The target is a DUF2321 domain-containing protein from Stella humosa, and the sequence used here may be just one domain of it. Its site consists mostly of loops, together with a little helix and strand.

Target sequence: MGAYCTAQVCLNGHCIASMAEDSPGLLSKYCGQCGAATILKCPSCQAGIRGYFYVPGVISISEYHPPSFCFSCGSAFPWTASRLRAAEDLVDEMDELSDDEKRTLKQSVAEMTRDTSATELASVRYKKLLGKAGKGIGTALNSVTVSVITEAAKRLLL

Starting binder, a 63-residue minibinder: SQMELFRRARSVYSQMKKLGFPDSNIKNAKEVTYFFYKKNGGKLTEKFADQLEGEFEEELANQ

A model of the two together, with the target as the first chain:
Amino acid sequence: MGAYCTAQVCLNGHCIASMAEDSPGLLSKYCGQCGAATILKCPSCQAGIRGYFYVPGVISISEYHPPSFCFSCGSAFPWTASRLRAAEDLVDEMDELSDDEKRTLKQSVAEMTRDTSATELASVRYKKLLGKAGKGIGTALNSVTVSVITEAAKRLLL
Amino acid sequence: SQMELFRRARSVYSQMKKLGFPDSNIKNAKEVTYFFYKKNGGKLTEKFADQLEGEFEEELANQ
Repeated sequence: MGAYCTAQVCLNGHCIASMAEDSPGLLSKYCGQCGAATILKCPSCQAGIRGYFYVPGVISISEYHPPSFCFSCGSAFPWTASRLRAAEDLVDEMDELSDDEKRTLKQSVAEMTRDTSATELASVRYKKLLGKAGKGIGTALNSVTVSVITEAAKRLLL
Repeated sequence: SQMELFRRARSVYSQMKKLGFPDSNIKNAKEVTYFFYKKNGGKLTEKFADQLEGEFEEELANQ
């Protein structure tokens, strides 16, 4: 029977430890990579951040990726929320787009952060509206978007 | 021996570093080793070393 360990992750989404309760010597208050504070629990509901999934007799050394959303309450983790806000700010700078187009583009980015029935349409709308933006801002938006969306959504953008 | 089993684990970490694996990958491999060691009464086993080496080979094939 498998169980999730608790992870410690910095506010920018860098994993400090994927098995925090079993690795107290690896924990730190601040991230050595970016200096941001670290957390062990969802700020909204205090559930532990899901870490390494342990199954007795089975090991994996695949890279741990912090989750984008809390399993217990569904809230976006701080690193997810920050990346979405950065994308929205970039969209607001796109003078080529109408207010309605900006709204649709922001919604498309948000919809691509979840793997749902709406994700494919969101990817189509995203590509269409991104094509209207200036190259510099469009490249910046795409970079932020890729950092926050699902792997399934990334494949749809190729 | 325990000394040899630890040497086998360290060889995996060293090879991962030489081959340019992300630091987070190498860190996770070390965390898994320490976790097993603690849960197994302060000992590594041949089976664990085999599994760790096998996981490394699988990760390398997926690069």

One stretch of the site runs from target C15 to L26, and another from the strand residues Y52 and Y54 through the loop G57 to Y64. The binder meets them mainly with its second and third helices. Every structure and binding change here is computed by a model judging predicted interfaces, and none is measured. Swaps are always in the binder, and each variant is compared with the parent sequence, the best design up to that point.

The first variant, S1->D, ranks level with the parent sequence. Neither serine nor aspartate at this end of the chain holds a steady contact with the target, and a loss of packing between binder E59 and target S62 has no apparent cost. The swap is not kept.

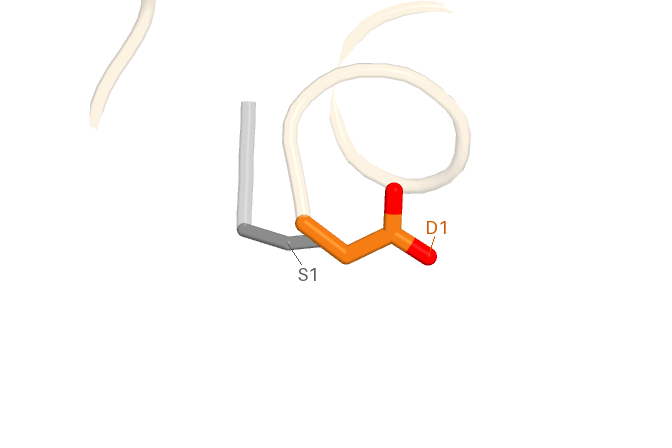
S1->D, with no target residue near enough to draw; in the close-ups, the old side chain is gray, the new one orange and target residues blue. These views use one predicted model apiece and draw its polar contacts as dashes; the text follows the consensus of the predictions, so the two can differ.

With L52->H, predicted affinity is much lower. The leucine, in helix 3, packs against target I59, whereas the histidine variant cannot be placed on the target with confidence. A polar ring is probably a poor substitute for leucine beside this hydrophobic side chain.

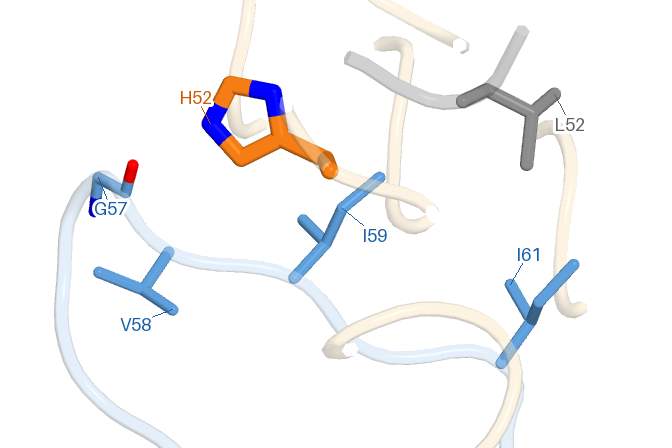
L52->H laid onto the parent's pose, with target G57, V58, I59 and I61.

E31->M leaves predicted affinity essentially unchanged. The glutamate in helix 2 lies against target A17, M19 and L26 and hydrogen bonds to the backbone of S18 and M19. Methionine keeps the packing without those bonds, suggesting that a long nonpolar side chain can make up for them. The parent sequence retains E31.

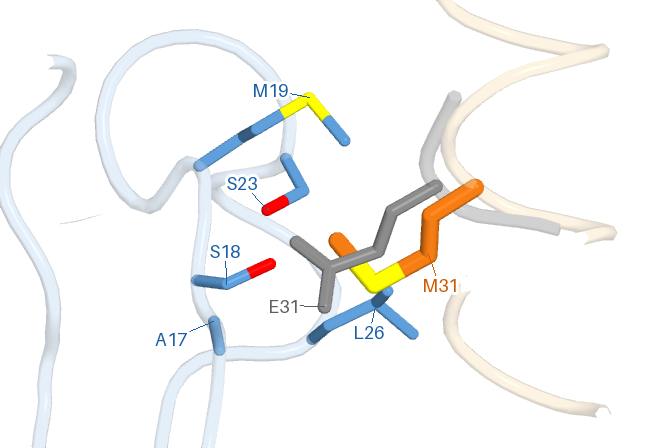
E31->M beside target A17, S18, M19, S23 and L26.

The variant combining Q51->Y and E55->I is predicted to bind far worse. In the parent sequence, Q51 hydrogen bonds to the backbone of target G57 and packs on I59, while E55 lies along target I59, S60 and I61. No reliable pose emerges for the variant. Two flexible polar side chains become stiffer and more hydrophobic, which may not suit this loop, but their effects cannot be separated.

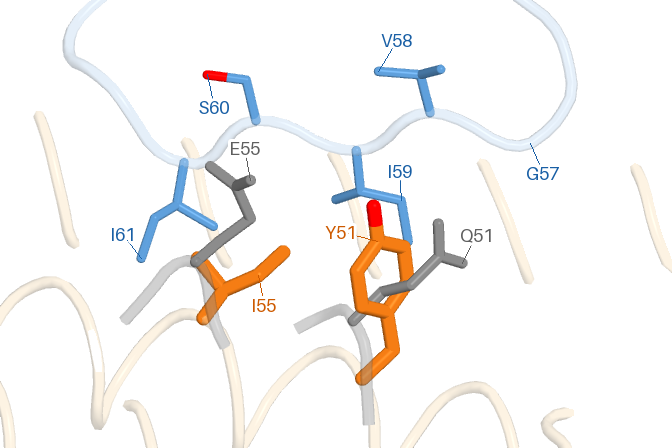
Q51->Y and E55->I along the target loop from G57 to I61.

F36->M ranks better. The phenylalanine in helix 2 has no steady target contact, but methionine reaches target I59, plausibly because its flexible chain can settle where a rigid ring cannot. Nearby, binder E31 gains a hydrogen bond to target S18, binder Y34 meets target S23, and binder K39 trades its salt bridge with target D22 for packing on Y54. Binder L52 and E59 stop packing on target I59 and S62, respectively, so the gain may reflect a wider adjustment. This variant becomes the parent sequence.

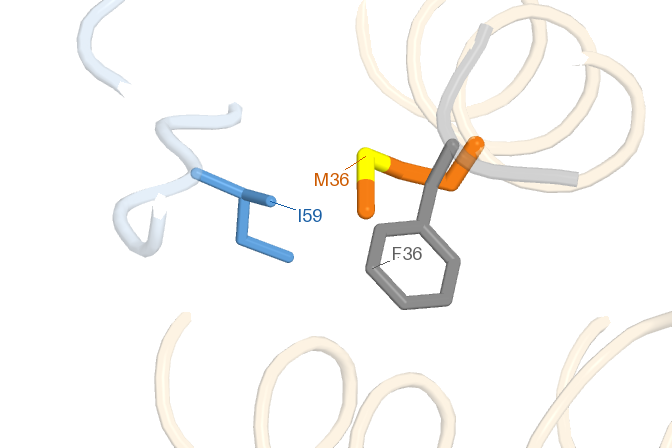
F36->M next to target I59.

Predicted affinity is lower with V32->M. Both side chains sit in helix 2 against target M19, Y52 and I59, but the variant loses the hydrogen bond from binder N28 to target S18. Valine may already fill this hydrophobic space, so that extra length disturbs its neighbors. V32 stays.

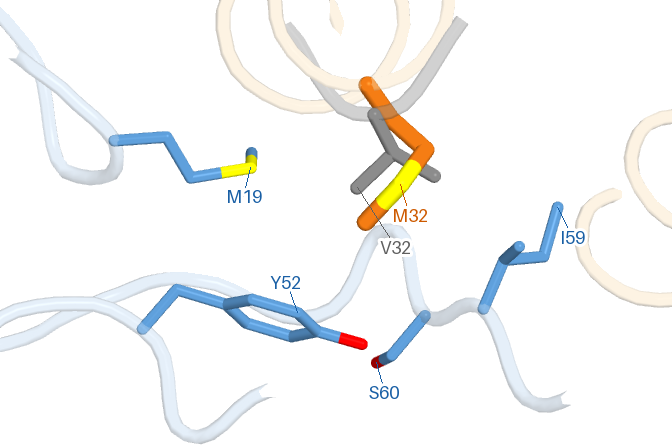
V32->M among target M19, Y52, I59 and S60.

Together, F35->L and K39->I rank much worse. F35 packs on target M19, D22 and Y54; leucine keeps M19 and Y54 and touches Y52 in place of D22. Isoleucine at 39 meets target Y54, as lysine does. Binder E31 gains contact with target S23 and binder K38 forms a salt bridge with D22, while binder V32 loses target M19 and binder N25 loses E63. Removing the broad aromatic ring may loosen the central packing, though either swap could be responsible.

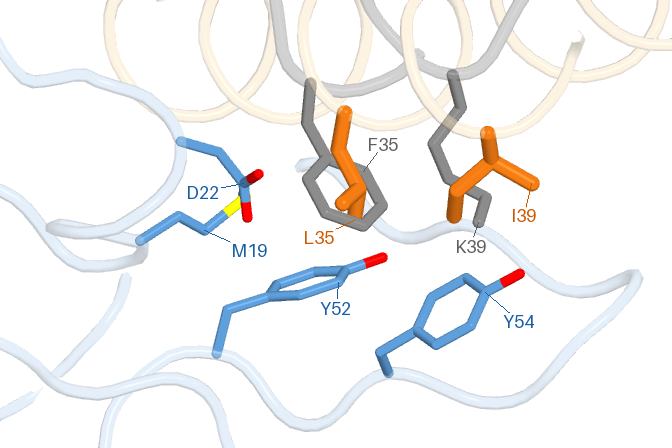
F35->L and K39->I with target M19, D22, Y52 and Y54.

Q51->A is predicted to bind worse. Alanine still touches target I59 but cannot make glutamine's hydrogen bond to the G57 backbone. That bond appears to help secure helix 3 against the loop, and Q51 is retained.

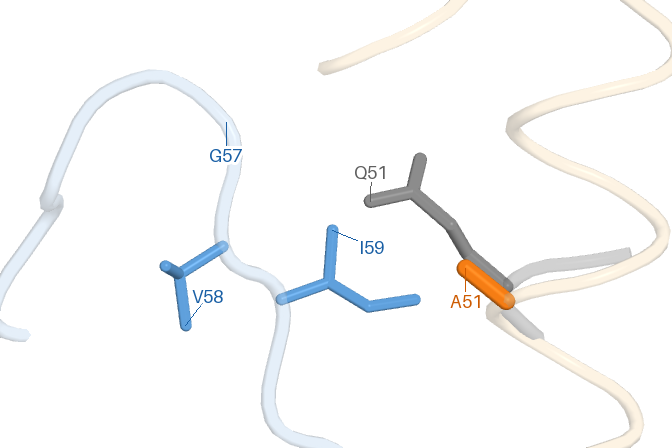
Q51->A facing target G57, V58 and I59.

For P22->R with K39->Y, predicted affinity is lower. In the binder loop before helix 2, arginine replaces proline's packing on target E63 with a salt bridge. Tyrosine at 39 only grazes target Y54, where lysine packs against it. Binder K38 also pairs with target D22, and binder E59 regains packing on S62. The new charge pairs may fail to offset a floppier loop or poorer contact with Y54.

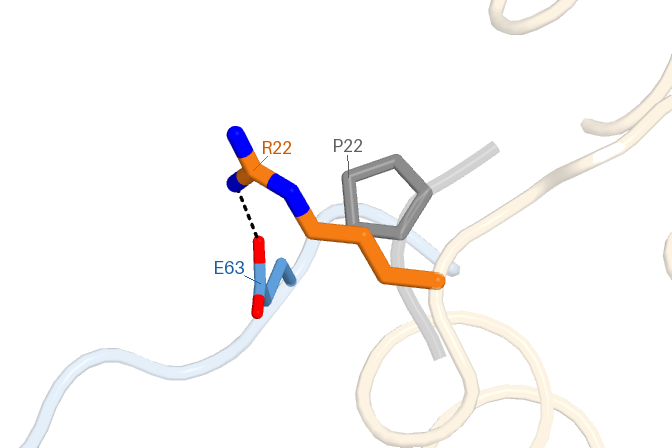
P22->R beside target E63.

The pair A29->G and F56->A ranks worse. A29 in helix 2 packs on target I61, which glycine hardly reaches. Position 56 in helix 3 only brushes I61 with either side chain. The lost methyl contact could matter, as could destabilizing the binder by putting glycine in a helix and removing a large hydrophobic ring.

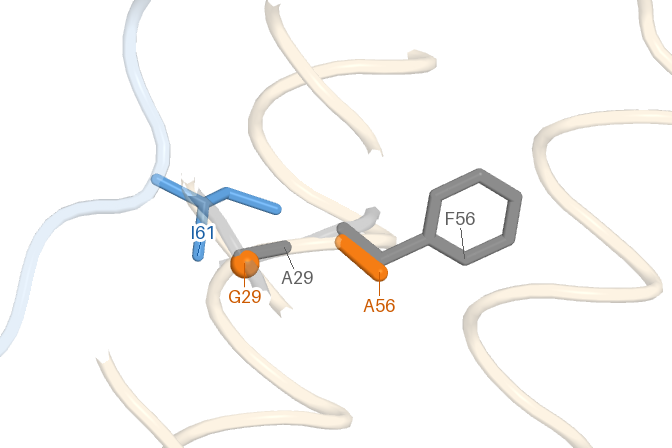
A29->G and F56->A around target I61.

Combining E31->V with F35->L gives far lower predicted affinity. The parent's E31 bonds to target S18 and the M19 backbone, and F35 covers target M19, D22 and Y54; the variant has no dependable pose. Shortening both side chains may leave M19 poorly covered. F35->L has now appeared in two large losses, though never alone.

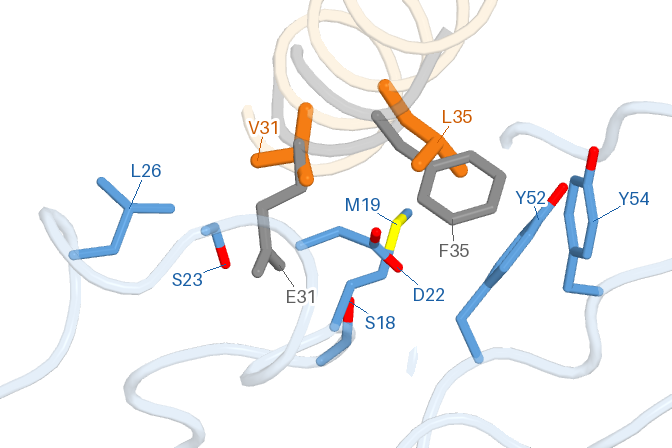
E31->V and F35->L with target S18, M19, D22, L26, Y52 and Y54.

S24->K is predicted to bind much worse. Near the start of helix 2, serine packs against target E63 and hydrogen bonds to it. Lysine might seem a natural partner for that glutamate, yet the variant has no confident placement. The short hydroxyl bond may matter more than an opposite charge.

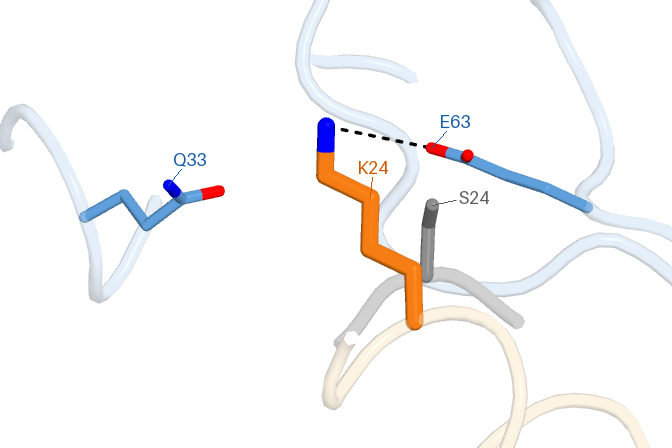
S24->K with target Q33 and E63.

S24->I also ranks far below the parent sequence. Isoleucine cannot make serine's hydrogen bond to target E63, and again the pose is uncertain. With both a charged and a hydrophobic replacement faring poorly, this position seems to call for a small polar side chain.

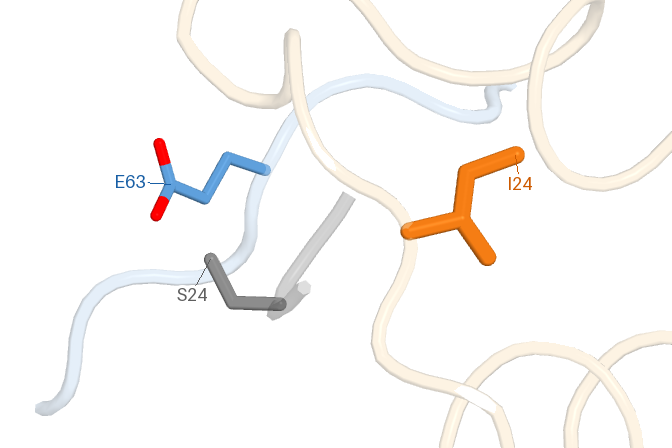
S24->I laid onto the parent's pose, near target E63.

With K18->E and N25->Q, predicted affinity is higher. Binder position 18, in helix 1, has no steady target contact before or after. Glutamine at 25 preserves asparagine's hydrogen bond to the target I61 backbone and its packing on E63, and adds packing on S62, while binder S24 stops packing on E63. The longer amide may fit the loop better, but the charge reversal could also contribute. Both swaps enter the parent sequence.

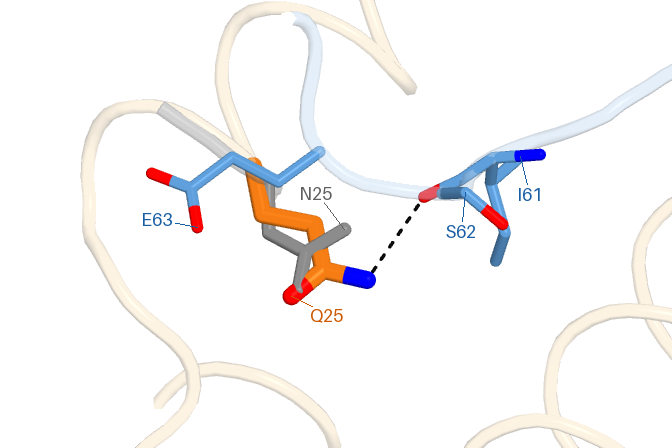
N25->Q against target I61, S62 and E63.

V32->F paired with Q51->L ranks far worse. The parent has V32 nestled among target M19, Y52 and I59, and Q51 bonded to the target G57 backbone; the variant yields no trustworthy pose. Crowding at 32 and loss of the amide at 51 are both plausible causes, consistent with the earlier single swaps.

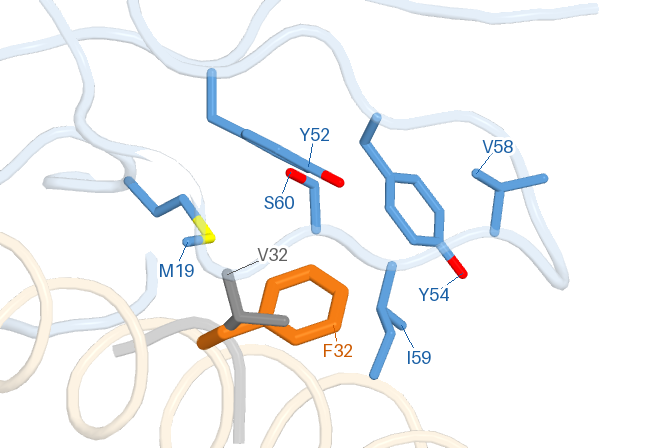
V32->F with target M19, Y52, Y54, V58, I59 and S60.

The variant carrying E31->D and E59->L is predicted to bind worse. Aspartate, one carbon shorter, loses glutamate's hydrogen bonds to target S18 and M19 and scarcely touches M19 and L26. Leucine at 59 keeps the packing on target I61 but gives up the packing and hydrogen bond at S62. Binder L52 gains contact with I61 as binder M16 loses it. Given methionine's earlier result, reach may matter more than charge at 31, although the swap at 59 clouds the comparison.

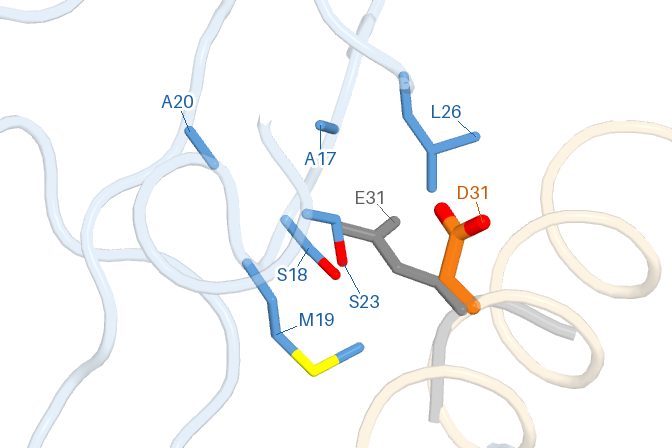
E31->D beside target A17, S18, M19 and L26.

F6->M with N28->Q ranks better. Position 6, in helix 1, makes no steady target contact in either form. Glutamine at 28 keeps the hydrogen bond to target S18 but drops asparagine's bond to the S62 backbone. Binder S24 recovers its packing on target E63, and binder Q25 loses its packing on S62. These contacts do not clearly explain the gain, and neither swap is tested alone. Both are kept.

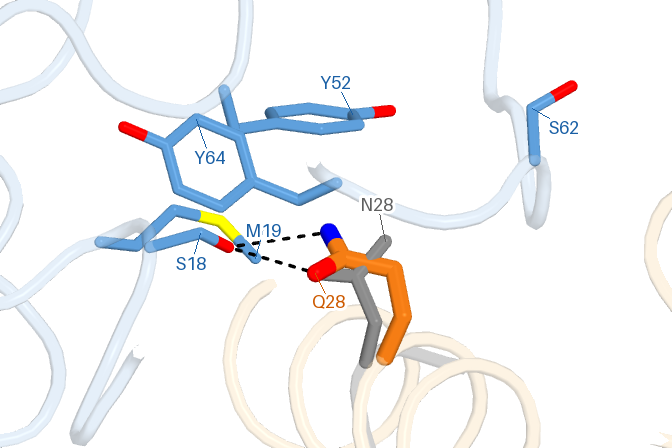
N28->Q with target S18, M19, Y52, S62 and Y64.

This last variant is the best overall, carrying F6->M, K18->E, N25->Q, N28->Q and F36->M. It is predicted to bind far better than the starting design, and its interface is modelled with confidence.

Final binder: SQMELMRRARSVYSQMKELGFPDSQIKQAKEVTYFMYKKNGGKLTEKFADQLEGEFEEELANQ

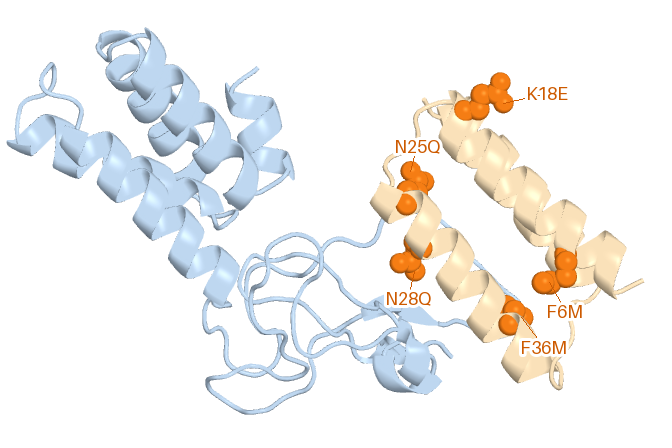
The final complex, with the target pale blue, the binder pale orange and side chains that differ from the start as orange spheres.

The predictions favor a closely fitted hydrophobic center against this target. On the binder, that means compact valine at 32 among target M19, Y52 and I59, flexible methionine at 36 on I59, and probably an aromatic ring at 35 over M19 and Y54. Binder F48 and E55 also cover target I59, while binder M16, A29, E55 and E59 surround I61. Position 52 fares much better as leucine than as histidine.

Around that center, the predictions favor polar side chains of suitable reach: serine at 24 for target E63, and glutamine at 51 for the G57 backbone. Glutamines at 25 and 28 bond to the target I61 backbone and S18, though each arrived alongside another swap. Binder K27 and K38 add bonds to the target backbone, K39 rests on Y54, and E59 bonds to S62. Position 31 appears to need a long side chain, either glutamate or methionine. The changes to avoid are extra bulk at 24 or 32, loss of the amide at 51 and, less certainly, shorter side chains at 29, 31 or 35. A new salt bridge is no guarantee of higher predicted affinity.